# A nanobody against the strand face of an integrase DNA-binding domain

An alanine, with only a methyl group for a side chain, lies at the heart of this site. It sits on a β-strand of the target, an integrase DNA-binding domain-containing protein from Xanthomonadaceae, and offers its backbone for hydrogen bonding. All structures and changes in binding described here are computational predictions, not measurements.

Target sequence: MLTDTKLRSLKPRASVYRMADCTGLAIEVRPTGSKQWRCRYRFAGKANMAALGEYPSMSLQQARAERDRLRALLKGG

Starting nanobody: QVQLVESGGGLVQPGGSLRLSCAASGFTVLHYSMYWVRQAPGKGPEWLSHMFSFTNYVKYTDSVKGRFTISRDNAKNTLYLQMNSLKPDDTAVYYCVAVDETDGPREYWGQGTQVTVSS

Residues are numbered sequentially along each chain, without an antibody numbering scheme. The alanine is the target's A51, and the nanobody's CDR2 lies along its strand. CDR1 reaches the target's Y41 and F43, while CDR3 meets R38, N48 and M49. Each mutant is made from, and compared with, the working design, meaning the best one so far.

## CDR3 and CDR2 along the target's strands

T102V, in CDR3, leaves predicted binding about the same, and threonine stays. The threonine rests against the target's N48 and hydrogen-bonds to the backbone of M49. Valine, similar in shape but lacking a hydroxyl, keeps only the packing, which suggests that this bond contributes little.

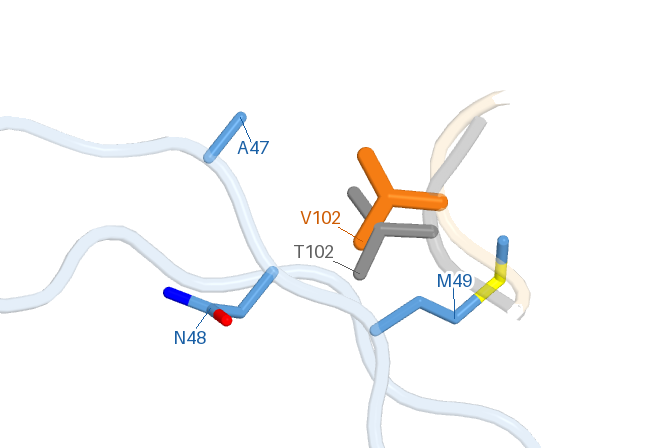
T102V beside target residues A47, N48 and M49, with the old side chain gray, the new one orange and the target's residues blue. Throughout, dashed lines are the polar contacts of just the one model drawn; the discussion ignores those that don't recur across predictions.

The CDR2 mutant S53I is predicted to bind much more weakly. Serine pairs backbone to backbone with the target's A51 and makes a further hydrogen bond to that residue's main chain. Isoleucine yields no reliable model of the complex, perhaps because a branched side chain without a hydroxyl cannot sustain so close an approach.

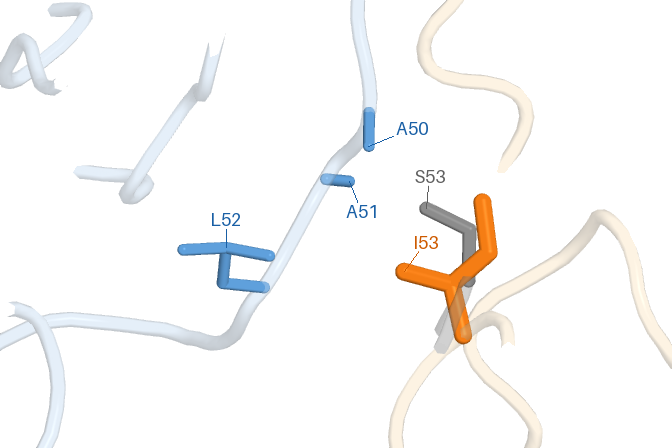
S53I near target residues A50, A51 and L52.

Next door, F52I also brings a large drop in predicted binding. The phenylalanine ring lies across the target's Q36, A51, L52 and G53, whereas the mutant cannot be placed with confidence. Isoleucine is hydrophobic too, so the likely problem is shape: a flat ring can settle close to a strand where alanine and glycine leave room.

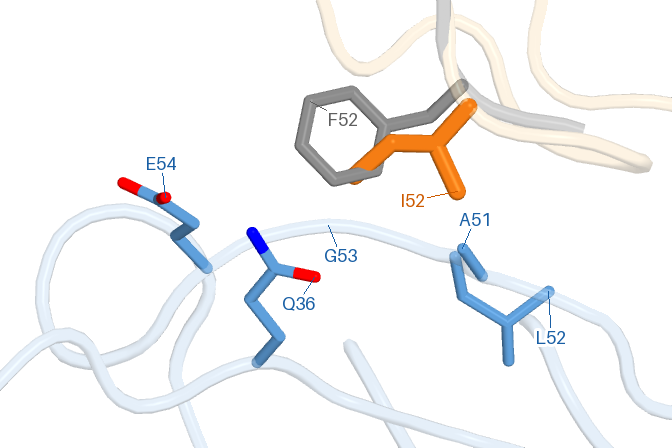
F52I laid onto the earlier design's pose, with target residues Q36, A51, L52 and G53.

With E101Y in CDR3, the nanobody is expected to bind far more weakly. Glutamate forms a salt bridge with the target's R38, although it also lies near the like-charged E28. Tyrosine would remove both the attraction and the repulsion, and its binding geometry is uncertain. The attraction may be the more important of the two.

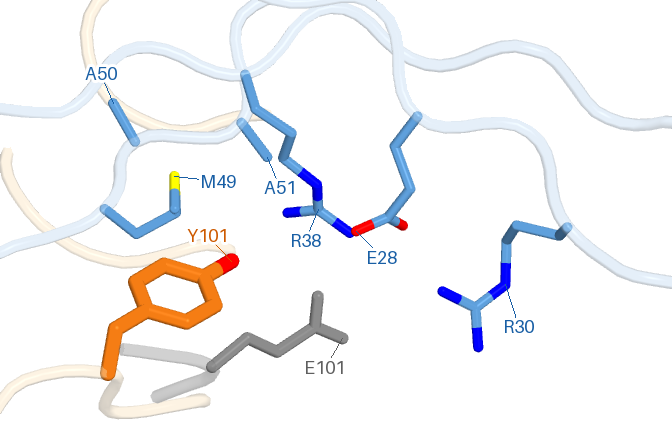
E101Y laid onto the earlier design's pose, near target residues E28, R30 and R38.

## Around the target's A51 and R38

S33I, in CDR1, is predicted to bind much more weakly. The serine only grazes the target's A51, yet isoleucine leaves no dependable model of the complex. A branched, nonpolar group may be ill suited to a spot so near the target's charged R38.

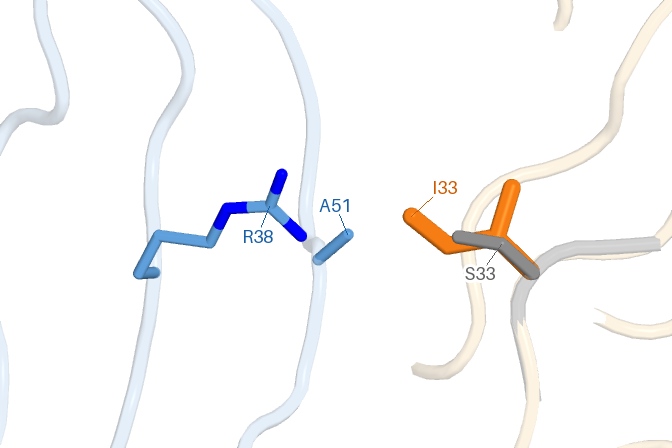
S33I laid onto the earlier design's pose, beside target residues R38 and A51.

Predicted binding falls steeply with S53F as well. No convincing arrangement takes the place of serine's hydrogen bonds to the target's A51. Isoleucine and phenylalanine both add bulk and remove the hydroxyl, so either change could be responsible.

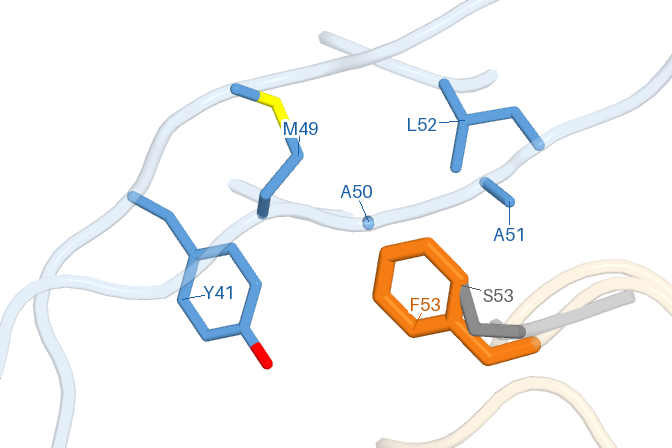
S53F laid onto the earlier design's pose, among target residues Y41, A50, A51 and L52.

The E101W mutant is likewise predicted to bind far more weakly. Like tyrosine, tryptophan cannot form the salt bridge to the target's R38, and it gives no trustworthy complex. Aromatic rings can stack against arginine, but here that appears a poor substitute for a carboxylate.

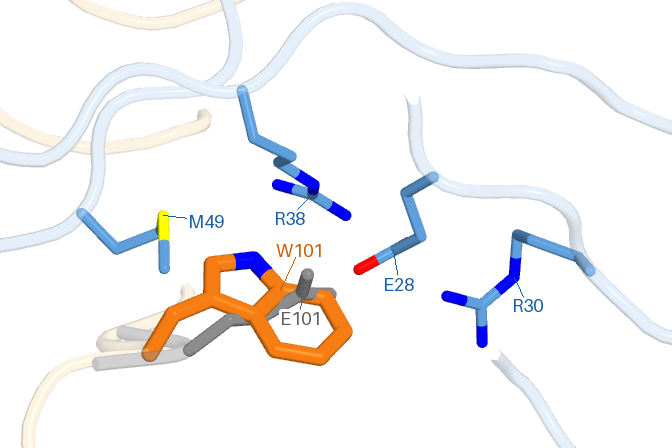
E101W laid onto the earlier design's pose, near target residues E28, R30 and R38.

F54R, in CDR2, sharply weakens predicted binding. Phenylalanine nestles among the target's Y41 and A50 on the strands and L70 and L73 on a helix. The arginine mutant finds no well-defined position, plausibly because a charge is costly in this largely hydrophobic pocket.

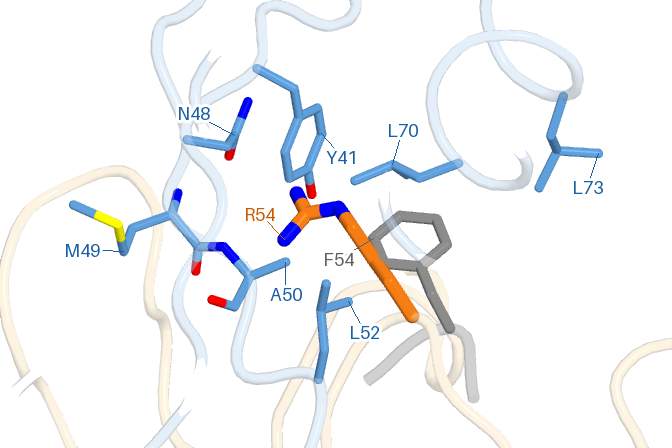
F54R laid onto the earlier design's pose, among target residues Y41, A50, L70 and L73.

The S33E mutant is predicted to bind more tightly and becomes the working design. Where serine only brushed the target's A51, glutamate packs against it and forms a salt bridge with R38. Since isoleucine fared badly here, charge seems to matter more than added size. Elsewhere, the nanobody's E101 gains a salt bridge to R30 and its S53 packs on A50, while its F54 gains a backbone hydrogen bond to R69 but loses touch with L73.

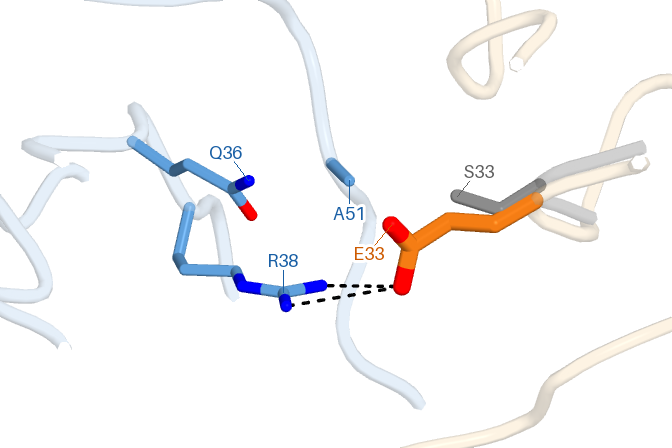
S33E with target residues Q36, R38 and A51.

## The CDR3 periphery and CDR2 position 52

R106G, in CDR3, is predicted to bind much more weakly. Neither arginine nor glycine makes a stable contact with the target, although the nanobody's F52 loses its packing on the target's Q36. The contacts do not account for so large an effect; glycine may loosen the loop.

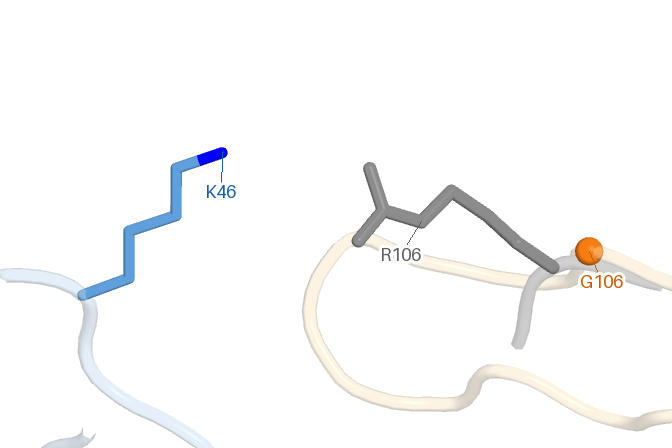
R106G with target residue K46.

Repeated with E33 in place, F52I is again expected to bind far more weakly. The phenylalanine now reaches the target's E54 as well as Q36, A51, L52 and G53, but isoleucine still gives no reliable complex. The added salt bridges apparently cannot make up for the ring.

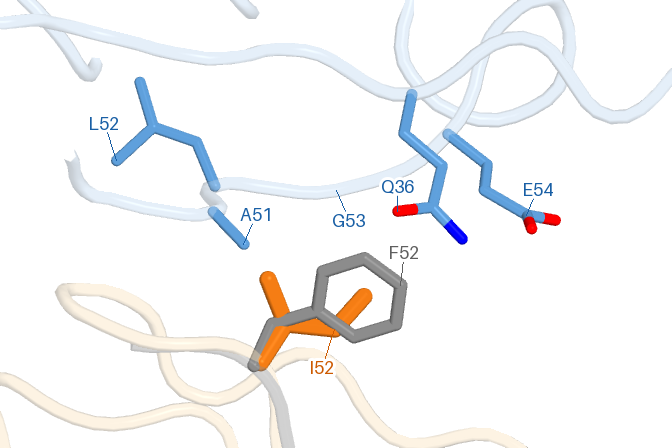
F52I laid onto the earlier design's pose, with target residues Q36, A51, L52, G53 and E54.

F52L produces a similarly large predicted loss. Leucine branches farther from the backbone than isoleucine, yet it too leaves the complex poorly defined. This supports the idea that the target surface around A51 and G53 prefers a flat partner.

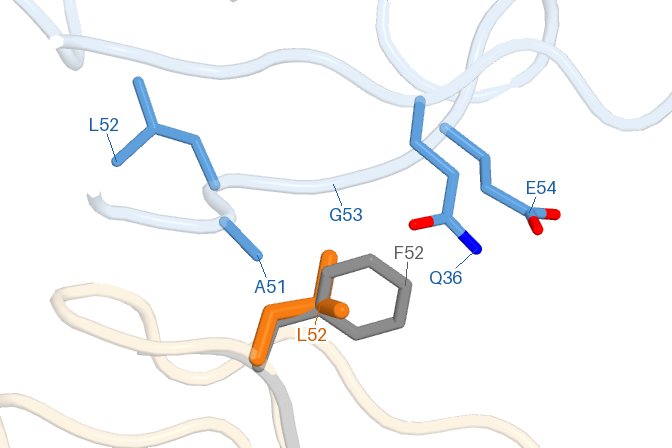
F52L laid onto the earlier design's pose, with target residues Q36, A51, L52, G53 and E54.

F52Y is predicted to bind more weakly, though less drastically so. Tyrosine preserves the packing on the target's Q36, A51, L52 and G53 and adds a hydrogen bond to Q36, but no longer touches E54. The ring seems to hold the arrangement together, while the hydroxyl may cost more in fit or lost hydration than its bond repays.

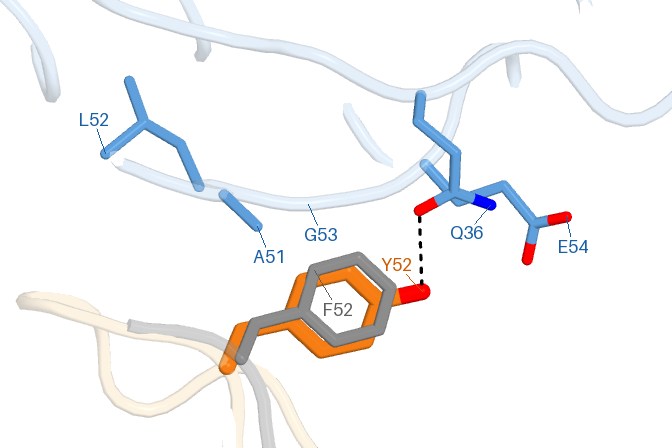
F52Y against target residues Q36, A51, L52, G53 and E54.

## CDR2 from the target's loop to its helix

With Y57F, the nanobody is predicted to bind more tightly, and the replacement joins E33 in the working design. The CDR2 tyrosine covers the target's G53, E54, S57 and M58 and hydrogen-bonds to S57. Phenylalanine keeps all the packing and gives up that bond. The contacts alone do not explain the gain, though the hydroxyl may be better satisfied by water.

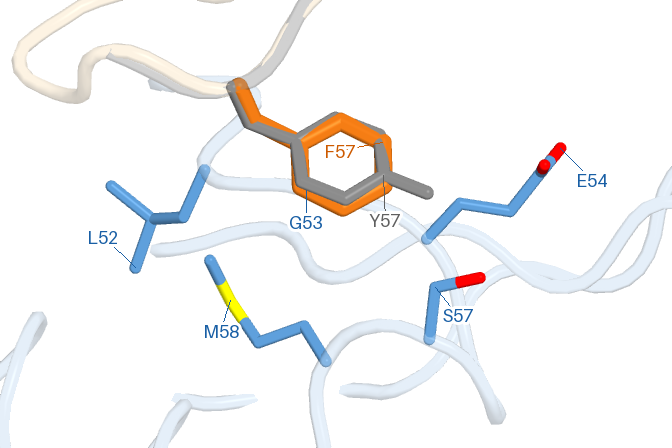
Y57F against target residues G53, E54, S57 and M58.

F57R is expected to bind much more weakly. Arginine might seem a match for the target's nearby E54, but the ring's packing from G53 to M58 gives way to an unresolved complex. A flexible, charged chain probably covers this patch poorly, and the nanobody's K59 already pairs with that glutamate.

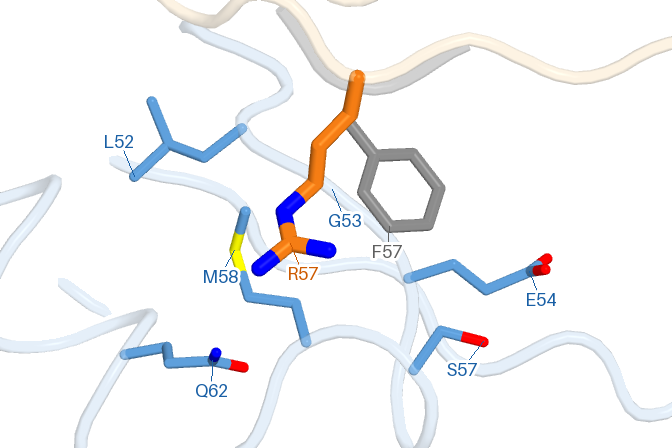
F57R laid onto the earlier design's pose, near target residues G53, E54, S57 and M58.

The F54W mutant is predicted to bind more tightly, so tryptophan is carried forward. Like phenylalanine, it packs on the target's Y41, A50 and L70, and its backbone hydrogen-bonds to R69. The larger ring also regains L73 and forms a hydrogen bond to Y41, while the nanobody's H31 loses its bond and packing with that tyrosine. Better filling of the pocket seems to outweigh this loss.

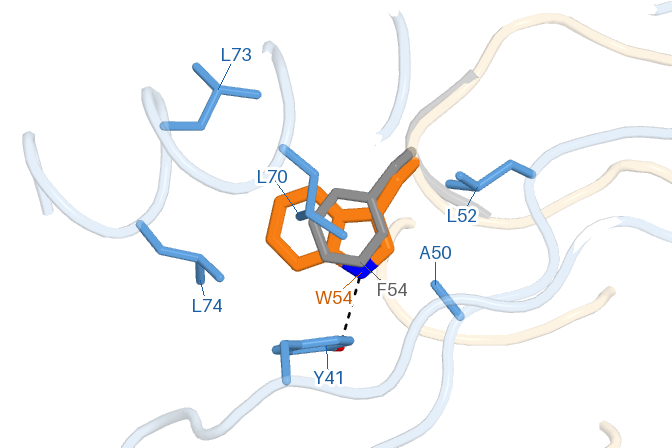
F54W among target residues Y41, A50, L70 and L73.

Predicted binding is weaker with F57V. Valine retains contact with the target's G53 but loses E54, S57 and M58. It is nonpolar like phenylalanine, but apparently too short to span the distance from strand to loop.

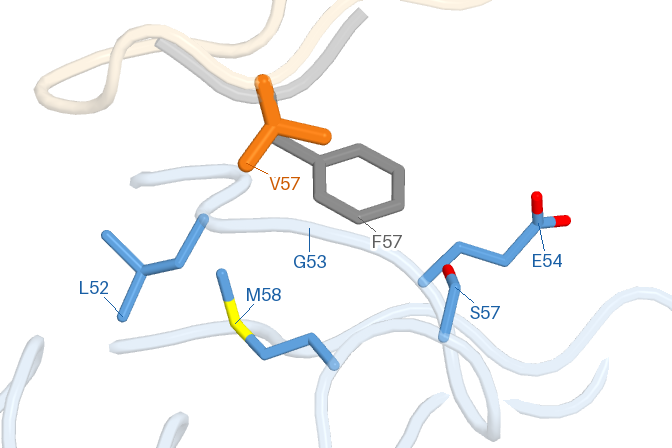
F57V near target residues G53, E54, S57 and M58.

F52E is predicted to bind far more weakly. The ring's contacts with the target's Q36, A51, L52 and G53 give way to no credible arrangement. Glutamate lacks the flat face that this position seems to need, and it would bring a negative charge near the target's E54.

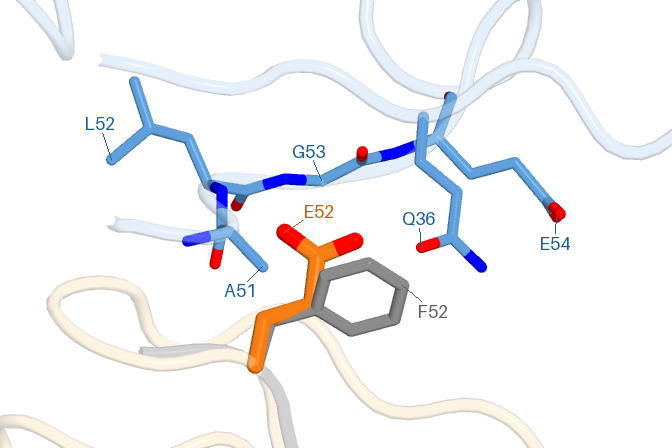
F52E laid onto the earlier design's pose, with target residues Q36, A51, L52, G53 and E54.

## What the target wants from a binder

The best design carries S33E/F54W/Y57F. It is predicted to bind much more tightly than the starting nanobody, and its interface is modelled with confidence.

Final nanobody: QVQLVESGGGLVQPGGSLRLSCAASGFTVLHYEMYWVRQAPGKGPEWLSHMFSWTNFVKYTDSVKGRFTISRDNAKNTLYLQMNSLKPDDTAVYYCVAVDETDGPREYWGQGTQVTVSS

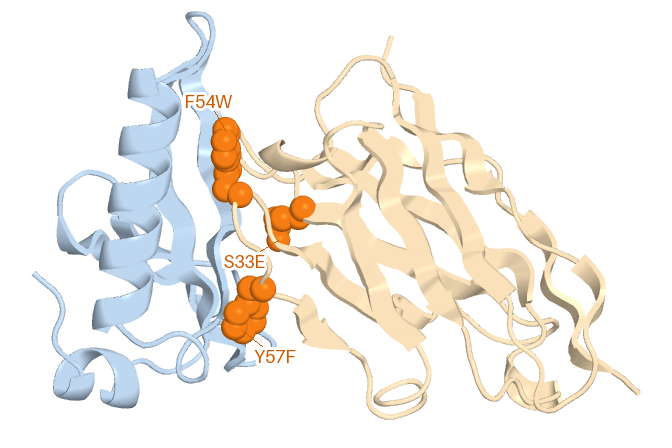
The final complex, with the target pale blue, the nanobody pale orange and the side chains that differ from the start as orange spheres.

The predictions favor an interface carried by aromatic side chains in CDR2. Position 52 does best with phenylalanine over the target's A51 and G53, position 54 with tryptophan in the pocket between Y41 and the helix leucines, and position 57 with phenylalanine reaching to M58. Among these rings, the nanobody's small S53 bonds to the backbone of the target's A51. Its T55 hydrogen-bonds to the backbone of the target's L52 and its K59 pairs with E54, although neither was varied.

Facing the target's R38 and R30, the predictions favor glutamates at nanobody positions 33 and 101. Position 102 accepts threonine or valine, and R106 is worth keeping despite having no stable contact. The replacements to avoid are aliphatic or charged side chains in place of the CDR2 rings, bulky hydrophobic groups at 33, 53 and 101, and glycine at 106. At 52 and 57, phenylalanine is preferred to tyrosine even though the hydroxyl offers an extra hydrogen bond.